The target is phosphoglycerate mutase from Flavobacterium.

Target sequence: MKNIIFLLIINFCFASLVHSQNNVNSKDFSKEKTITKIILVRHAEKEKDGTKNPALSIEGEERAKKLAFMLNDFSIDRLYATPYLRTQKTLGVISDKKKIEITNYDARDVEFAKNIVKKEQGKTIVIAGHSNTIPALVNQFIGSYKYKELSEEEYGKLWIITFVNNELVDCSLFNY

Starting binder sequence: GEEDEKDSKEEEEVAKELLQLIAQLTFVAILLANPGDFSEEEVAMLRETYEKLKLAVRLTYDWYRAMND

Backbone model:
């Protein structure tokens, strides 16, 4: 009786944690040295047009160009963004130049950070999100609470996180 | 407008999700406070579920706030 009740409780709680999942499983690369780089940014400056889903402002478009210029010599494999115009457009210049489709992700996915390191092992990816969700995602990658939410005016922060064989080796923060 | 009503419903749905996650987190916390009849393996599963629910509450709350960012 208690074991059945326990299993029902766990299954009920796990059902609520289900979010969009990628159907592709990561392969085991435990015997190979692989370098994975994850670059994270908040969306660039948004248009102030009173809507819930504005595109980038003029300043934001210039910032997206600066991002693309800074990362121009990186071999970028994947682009991830939340499903808003401002995050999508922040990666838009890179996407157009390098012919890489932007893949949506769900900022509520508790498994995203763990899964993405395995899924994108050996690759360089760029992730765009929001003033609160990006520092939180960085903290999940590094396994500690180090970075606070960005202020409303902080658009130029860029994190580069490096994994070797799925182990964290560096987390660096830049301004652009 | 119709876009404003759709956005309001999406915010309401995320808020409902958040409340459900908080209730589940509270329930698992109560079970962990009174683990008496659970096996070591069952307690370990409850602790893992507790940690995942904590993260889900944090991420869902952050998302609820980010919907207007």
């Amino acid at each position: 009786m208690k074991n059945i009740i326990f299993l029902l409780i766990i299954n009920f709680c796990f059902a609520s944690l289900v979010h969009s999942q990628n159907n592709v499983n990561s392969k085991d690369f435990s015997k190979e040295k692989t370098i994975t780089k994850i670059i994270l940014v908040r969306h660039a400056e948004k248009e102030k047009d009173g809507t819930k889903n504005p595109a980038l402002s003029i300043e934001g478009e210039e910032r997206a160009k600066k991002l693309a210029f800074m990362l121009n010599d990186f071999s970028i494999d994947r682009l991830y963004a939340t499903p808003y115009l401002r995050t999508q457009k922040t990666l838009g210049v890179i996407s157009d130049k390098k012919k890489i489709e932007i893949t949506n992700y769900d900022a509520r996915d508790v498994e995203f950070a763990k899964n993405i390191v395995k899924k994108e092992q050996g690759k360089t990816i760029v992730i765009a999100g929001h003033s609160n969700t990006i520092p939180a995602l960085v903290n999940q990658f590094i396994g500690s609470y180090k970075y606070k939410e960005l202020s409303e005016e902080e658009y130029g922060k860029l994190w580069i996180i490096t994994f070797v064989n799925n182990e964290l080796v560096d987390c660096s923060l830049f301004n652009y | 407008g119709e876009e404003d009503e759709k956005d309001s419903k999406e915010e309401e749905e995320v808020a409902k999700e958040l409340l459900q996650l908080i209730a589940q987190l509270t329930f698992v916390a109560i079970l962990l406070a009174n683990p008496g009849d659970f096996s070591e393996e069952e307690v370990a599963m409850l602790r893992e579920t507790y940690e995942k629910l904590k993260l889900a509450v944090r991420l869902t709350y952050d998302w609820y706030r980010a919907m207007n960012d």

Every structure and binding change described here is a computational prediction, not an experimental observation.

Q: Is the D7F+S8E variant worse at binding the target than the starting sequence?

A: No, it is predicted to be far better. Both mutations sit in the binder's first helix. D7 rests against only the target's K52, whereas F7 also reaches N53 and Y84. S8 has no steady contact, but E8 lies against target K52, and the binder's D4 now engages target T51 and K52. The aromatic ring probably covers more surface while the glutamate complements the lysine, though their contributions cannot be separated. This variant becomes the parent sequence, the base for further mutations.

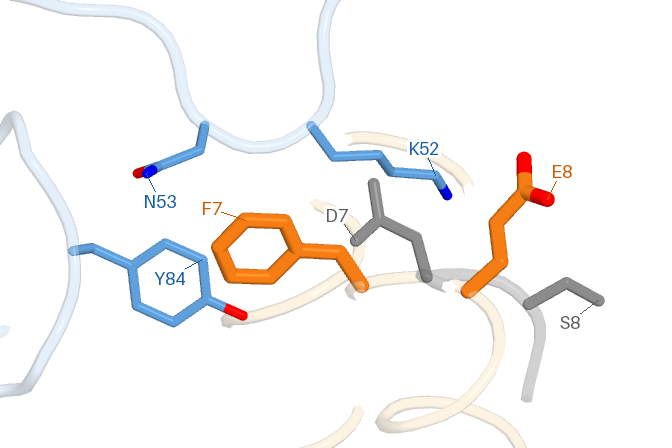
D7F+S8E, with old side chains in gray, new ones in orange, and target K52, N53 and Y84 in blue. Throughout, dashed lines are the polar contacts of just the one model drawn; a bond that most other predictions lack is treated as absent in the text.

Q: Is complex formation favoured or disfavoured by D4I+M67I?

A: Neither; predicted binding is about the same. I4 gives up the aspartate's contacts with target T51 and K52, including a hydrogen bond to the K52 backbone. In the second helix, I67 settles against target Y84, which M67 only grazes, and the binder's E10 gains a hydrogen bond to that tyrosine. Gains and losses may cancel. The parent sequence stays.

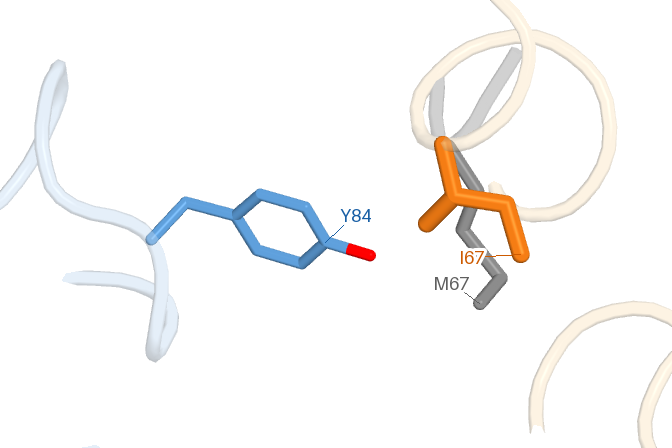
M67I beside target Y84.

Q: In short, what is the expected effect of E17L+M67L on binding?

A: It is expected to diminish binding. E17, in the first helix, forms a salt bridge with target R108, while the uncharged leucine only brushes S16 and R108. The binder's T60 loses its R108 contact too. L67 gains a backbone hydrogen bond to target R86, which plausibly fails to make up for the lost charge pair. Neither mutation is kept.

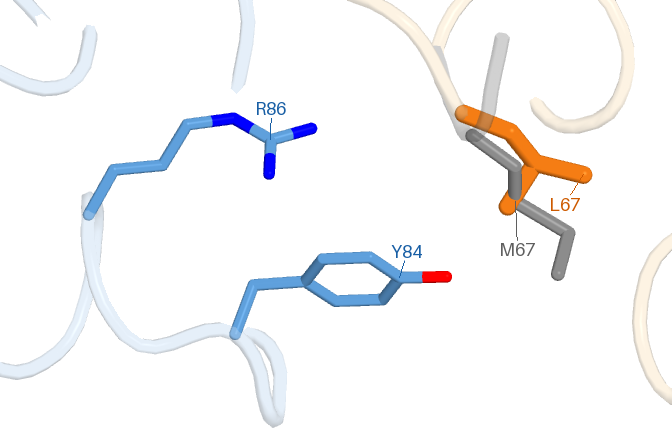
M67L with target Y84 and R86.

Q: Does K52Y+D69E make this binder stickier to the target?

A: Yes, it is predicted to be stickier. In the second helix, the binder's own K52 touches target L17 and pairs with E111; Y52 leans on target V110 instead.

At the binder's tail, D69 hardly reaches target K46 and S131. E69 forms salt bridges with target R42 and R86, hydrogen bonds with H43, H130 and S131, and backbone hydrogen bonds with K46 and R86. An extra methylene seems to carry the carboxylate into this basic pocket, although the tyrosine may also contribute. Both mutations join the parent sequence.

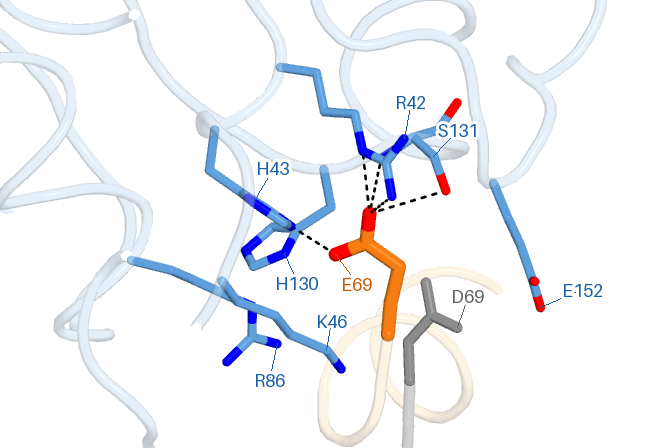
D69E among target R42, H43, K46, R86, H130, S131 and E152.

Q: Is the D62E+A66K variant worse at binding than the parent sequence?

A: Yes, it is predicted to be far worse. Late in the second helix, E62 adds a hydrogen bond to target N132 but remains near the like-charged E149. A66 fits against target H130, with its backbone bonded to R86; K66 trades those contacts for S131 and N132. The binder's E69 also loses its salt bridge to target R42, suggesting that a long, positive side chain disturbs the neighbouring pocket. The pair is dropped.

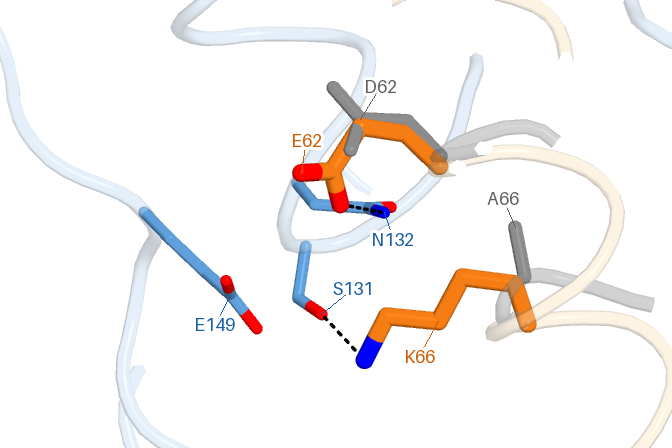
D62E+A66K near target S131, N132 and E149, with the old binder laid onto the new pose.

Q: Does F7W+A66S favour or disfavour complex formation?

A: It strongly disfavours it in the model, and the parent sequence stands. W7 keeps the phenylalanine's target partners, K52, N53 and Y84, and S66 keeps the alanine's, R86 and H130. However, the binder's W63 and E69 both stop packing against target H130. Extra bulk or polarity may shift a close fit, but the contacts do not fully explain so large a drop.

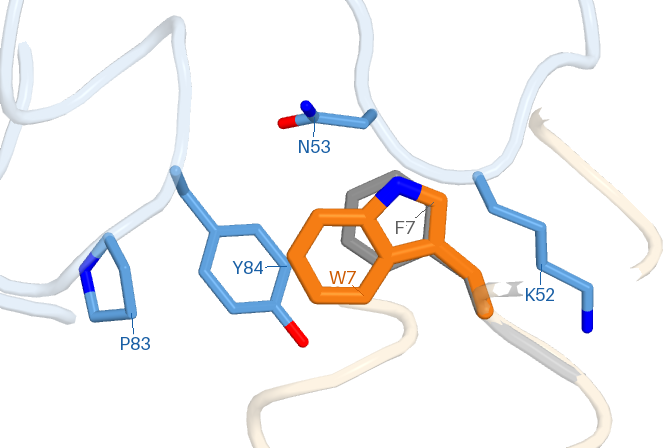
F7W with target K52, N53, P83 and Y84, the old binder overlaid on the new pose.

Q: Briefly, how is R65N+E69Q expected to affect binding?

A: It is expected to weaken binding. R65, near the end of the second helix, pairs with target E149, whereas N65 merely skims N132. Q69 retains hydrogen bonds to target K46 and S131, but its neutral amide cannot form the glutamate's salt bridges with R42 and R86. Each mutation removes charge pairing, so either could be responsible. Neither is carried forward.

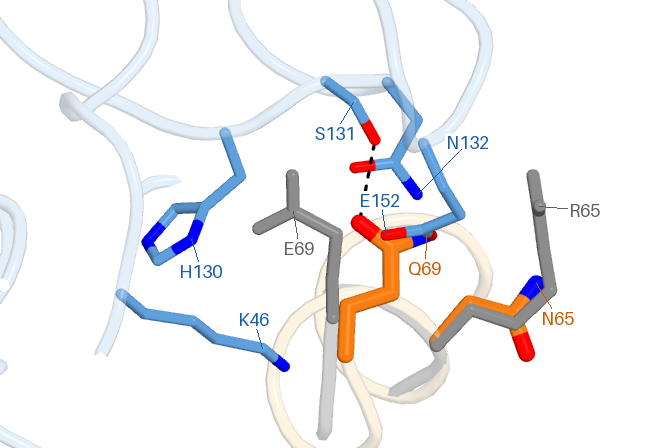
R65N+E69Q with target K46, H130, S131, N132 and E152, the old binder overlaid on the new pose.

Q: Does L59N+D62N make the binder stickier?

A: No, it is predicted to be about equally sticky. In the second helix, L59 touches target R108 and V110, and N59 keeps only R108. N62 preserves the backbone hydrogen bond to target N132 while removing a negative charge near E149. Less repulsion may offset less packing, or both changes may matter little. The parent sequence is unchanged.

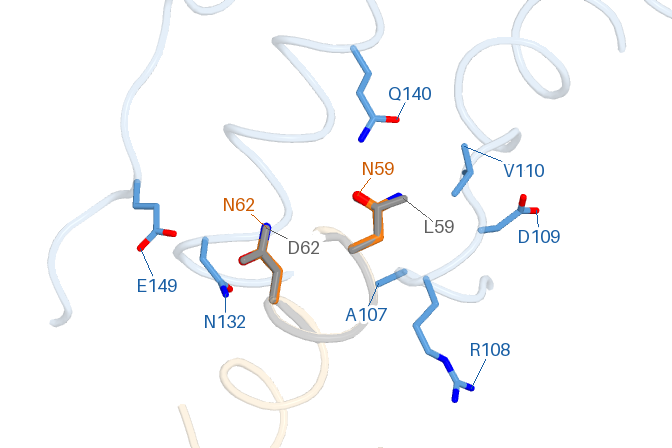
L59N+D62N with target R108, V110, N132 and E149, the old binder overlaid on the new pose.

Q: Does the A56R+T60I variant bind worse than the parent sequence?

A: Yes, its predicted binding is far worse. In the second helix, R56 presses on target V110, which A56 scarcely meets, and I60 touches target R108 as T60 does. Around them, R108 switches its salt bridge from the binder's E17 to E10, and the binder's E8 and W63 lose target K52 and T82, respectively. The larger side chains may crowd this region and displace their neighbours. Both are set aside.

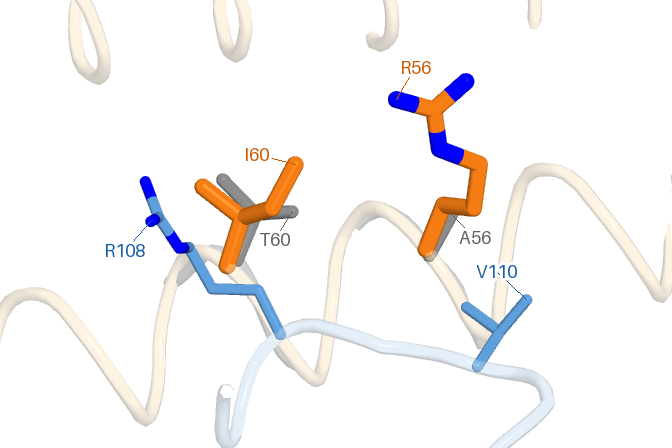
A56R+T60I beside target R108 and V110, the old binder overlaid on the new pose.

Q: Is complex formation favoured or disfavoured by D62Q+E69Q?

A: Disfavoured, according to the prediction, so the parent sequence stays. Q62 keeps the backbone hydrogen bond to target N132 and removes the like charge near E149. Q69 still hydrogen bonds to target K46, R86 and S131, but the salt bridges are gone. E69Q has now fared worse alongside different mutations, which points to the lost charge as the likely cost.

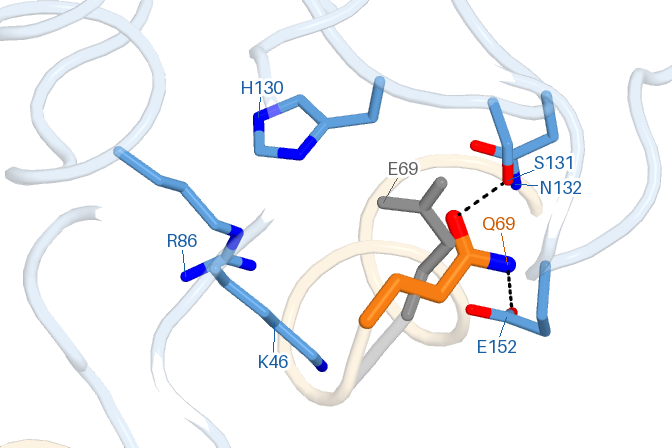
E69Q with target K46, R86, H130 and S131, the old binder overlaid on the new pose.

Q: What is the short answer on the expected effect of D62H+W63L?

A: It is expected to diminish binding sharply. From the second helix, W63 spreads across target T82, Y84, A107, R108 and H130, while L63 reaches only R108. H62 keeps the backbone bond to target N132 and adds packing there, but the binder's E69 loses its salt bridge with target R86. Leucine is probably too small to replace the broad indole ring, though the histidine could share the blame. Neither mutation is kept.

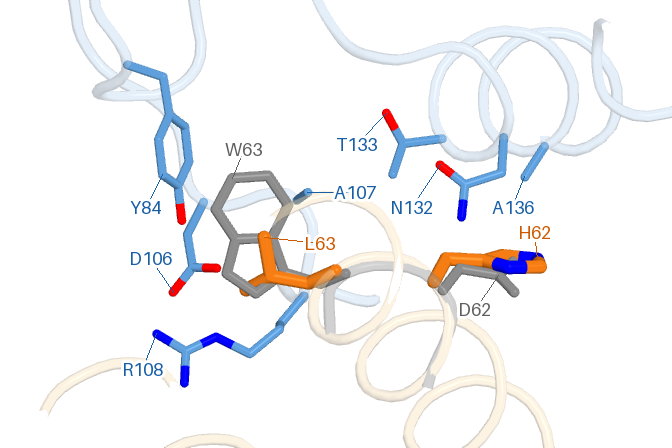
D62H+W63L with target Y84, A107, R108 and N132, the old binder overlaid on the new pose.

Q: Is the binder any stickier with L55F+E69R?

A: No, it is predicted to be less sticky. In the second helix, F55 keeps the leucine's contact with target V110 and adds Q140. R69 forms salt bridges with target E149 and E152 in place of the glutamate's with R42 and R86. These new pairs may be a poor substitute for an acid seated in the basic pocket, although the phenylalanine's effect is not isolated. The parent sequence stands.

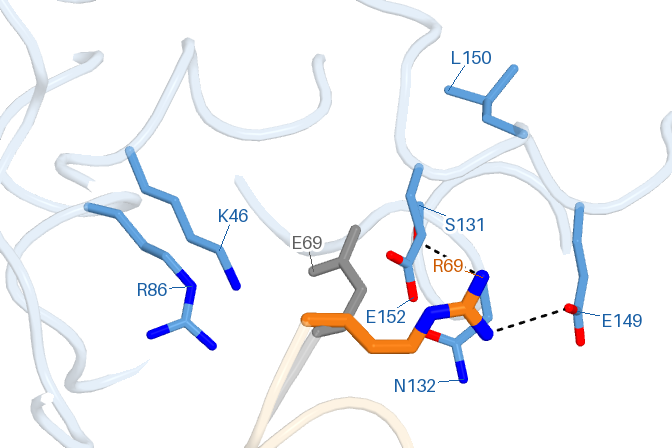
E69R with target K46, R86, S131, E149 and E152, the old binder overlaid on the new pose.

Q: Is the E8Q+L59I variant worse at binding than the parent sequence?

A: Yes, it is computed to be far worse, and is dropped. Q8 hydrogen bonds to target K52, where E8 rests against it. I59 keeps the leucine's target partners, R108 and V110, while the binder's T60 loses R108. Removing a charge near the lysine or placing a beta-branched residue in the helix might hurt, but these modest contact changes leave the size of the loss unexplained.

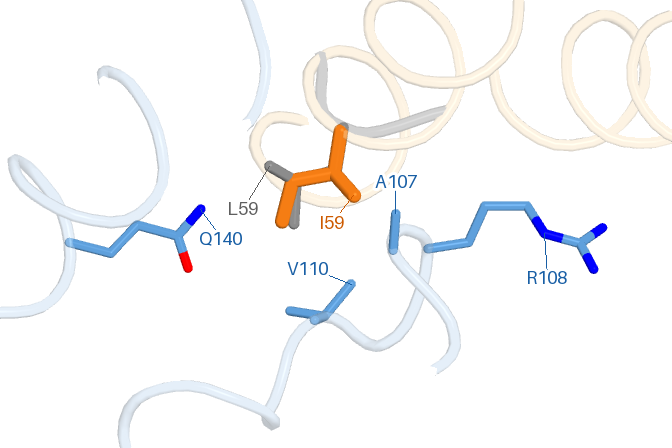
L59I with target A107, R108, V110 and Q140, the old binder overlaid on the new pose.

Q: Does T60D favour or disfavour complex formation?

A: Neither; modelled binding is essentially unaffected. D60 lies against target R108 just as T60 does, without forming a salt bridge, and the binder's F27 picks up target I5. The arginine already pairs with the binder's E17, which may leave little for another acid to add. The parent sequence keeps T60.

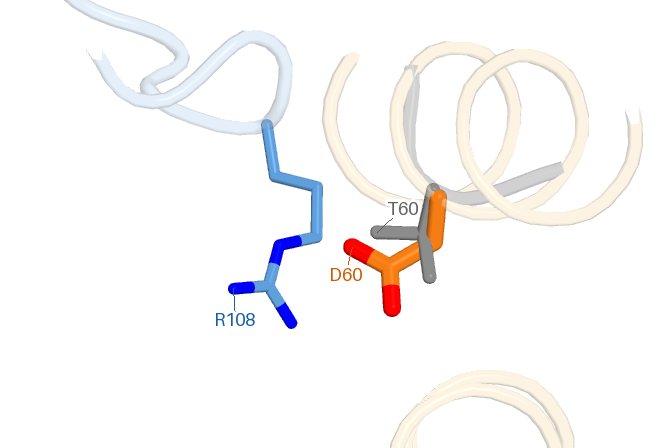
T60D beside target R108, the old binder overlaid on the new pose.

Q: What is T26R expected to do to binding?

A: It is expected to enhance binding. Position 26 lies in the binder's first helix, and neither threonine nor arginine makes a lasting contact with the target. Elsewhere, the binder's T49 gains contact with target F12. The effect may be indirect, perhaps through arginine's greater preference for helices, but the contacts do not establish a cause. T26R joins the parent sequence.

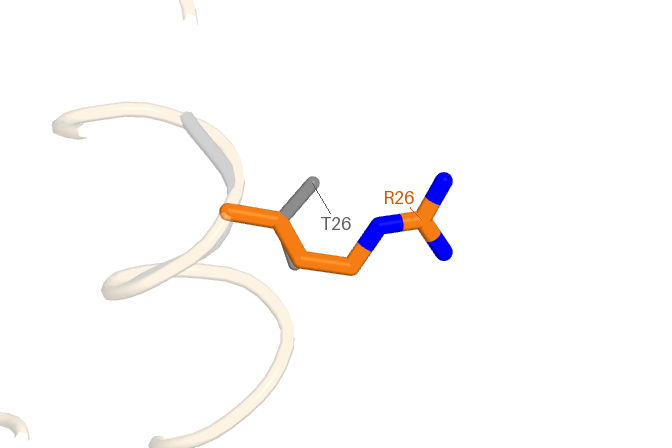
T26R, with the old binder overlaid on the new pose and no target residue close enough to draw.

Q: Does E11W make this binder stickier to the target?

A: No, it is less sticky in the model. E11, in the first helix, forms a salt bridge with target K52, while W11 finds no stable partner. The binder's D4 also loses its hold on target T51 and K52. The charge pair therefore seems to help position the start of the helix, a job that a large neutral ring does not take over. E11 stays.

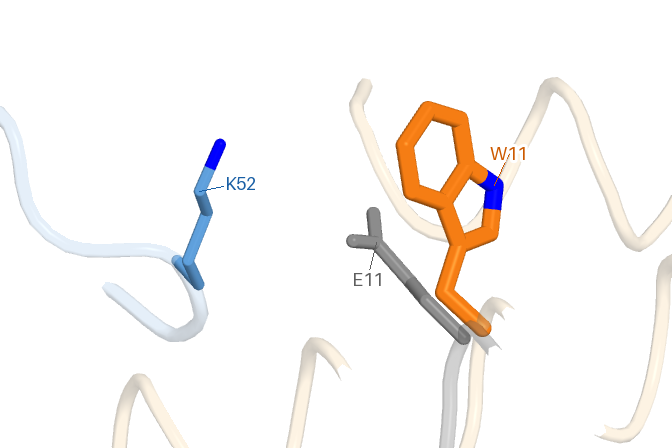
E11W beside target K52.

Q: Is the Y52F+D62P variant worse at binding than the parent sequence?

A: Yes, it is predicted to be far worse. In the parent sequence, Y52 sits against target F12 and V110, and the D62 backbone bonds to target N132. The variant cannot be placed reliably on the target, so there are no new contacts to compare. Proline lacks a backbone amide hydrogen and tends to break helices, making it the likelier cause, though the lost tyrosine hydroxyl is not tested alone. Neither mutation is kept.

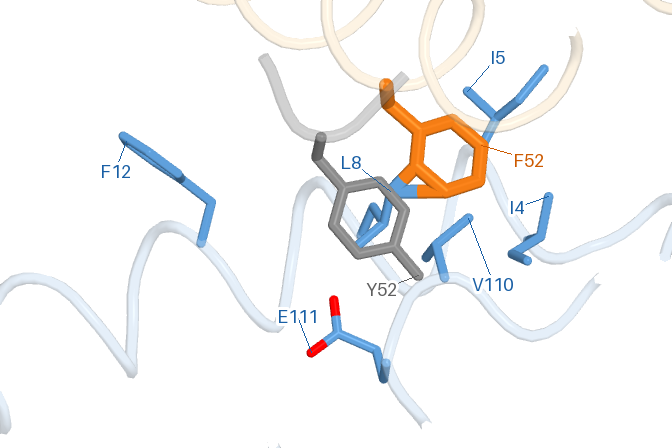
Y52F with target I4, I5, L8, F12, V110 and E111.

The best design overall carries D7F+S8E+T26R+K52Y+D69E. It has a confidently modelled interface and is predicted to bind far better than the starting sequence.

Final binder sequence: GEEDEKFEKEEEEVAKELLQLIAQLRFVAILLANPGDFSEEEVAMLRETYEYLKLAVRLTYDWYRAMNE

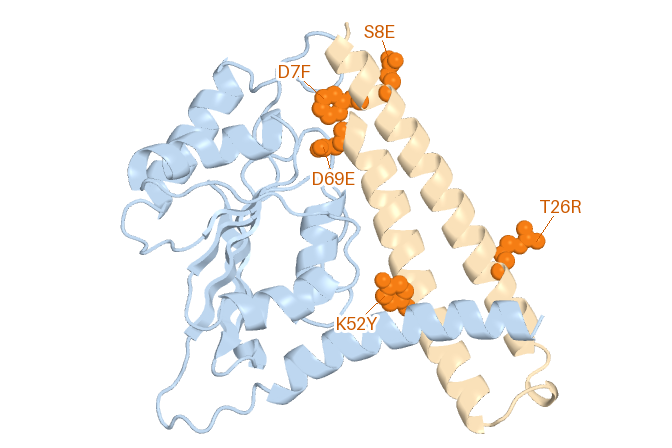
The whole final complex, with the target in pale blue, the binder in pale orange, and side chains that differ from the start as orange spheres.

For this target, the predictions favour acids that reach its basic residues, supported by aromatic packing. Glutamate at binder position 69 has both the length and the charge for the pocket around target R42 and R86. In the first helix, F7 covers target K52, N53 and Y84, while the binder's E8 and E11 flank that lysine and its E17 pairs with target R108. In the second helix, the favoured designs have a broad tryptophan at 63, a small alanine at 66, an arginine at 65 facing target E149, and a tyrosine at 52 against target F12 and V110. Arginine at binder position 26 helps without a steady contact of its own.

Most mutations come in pairs, so the cautions are largely inferences. On the binder, the predictions argue against neutralising or reversing the charge at 69, replacing E11 or E17 with hydrophobic residues, shrinking W63, enlarging A66, crowding positions 56 and 60, or putting proline in the second helix. Even conservative-looking pairs such as F7W+A66S and E8Q+L59I are predicted to cost a great deal, so side-chain shape appears to matter here along with charge.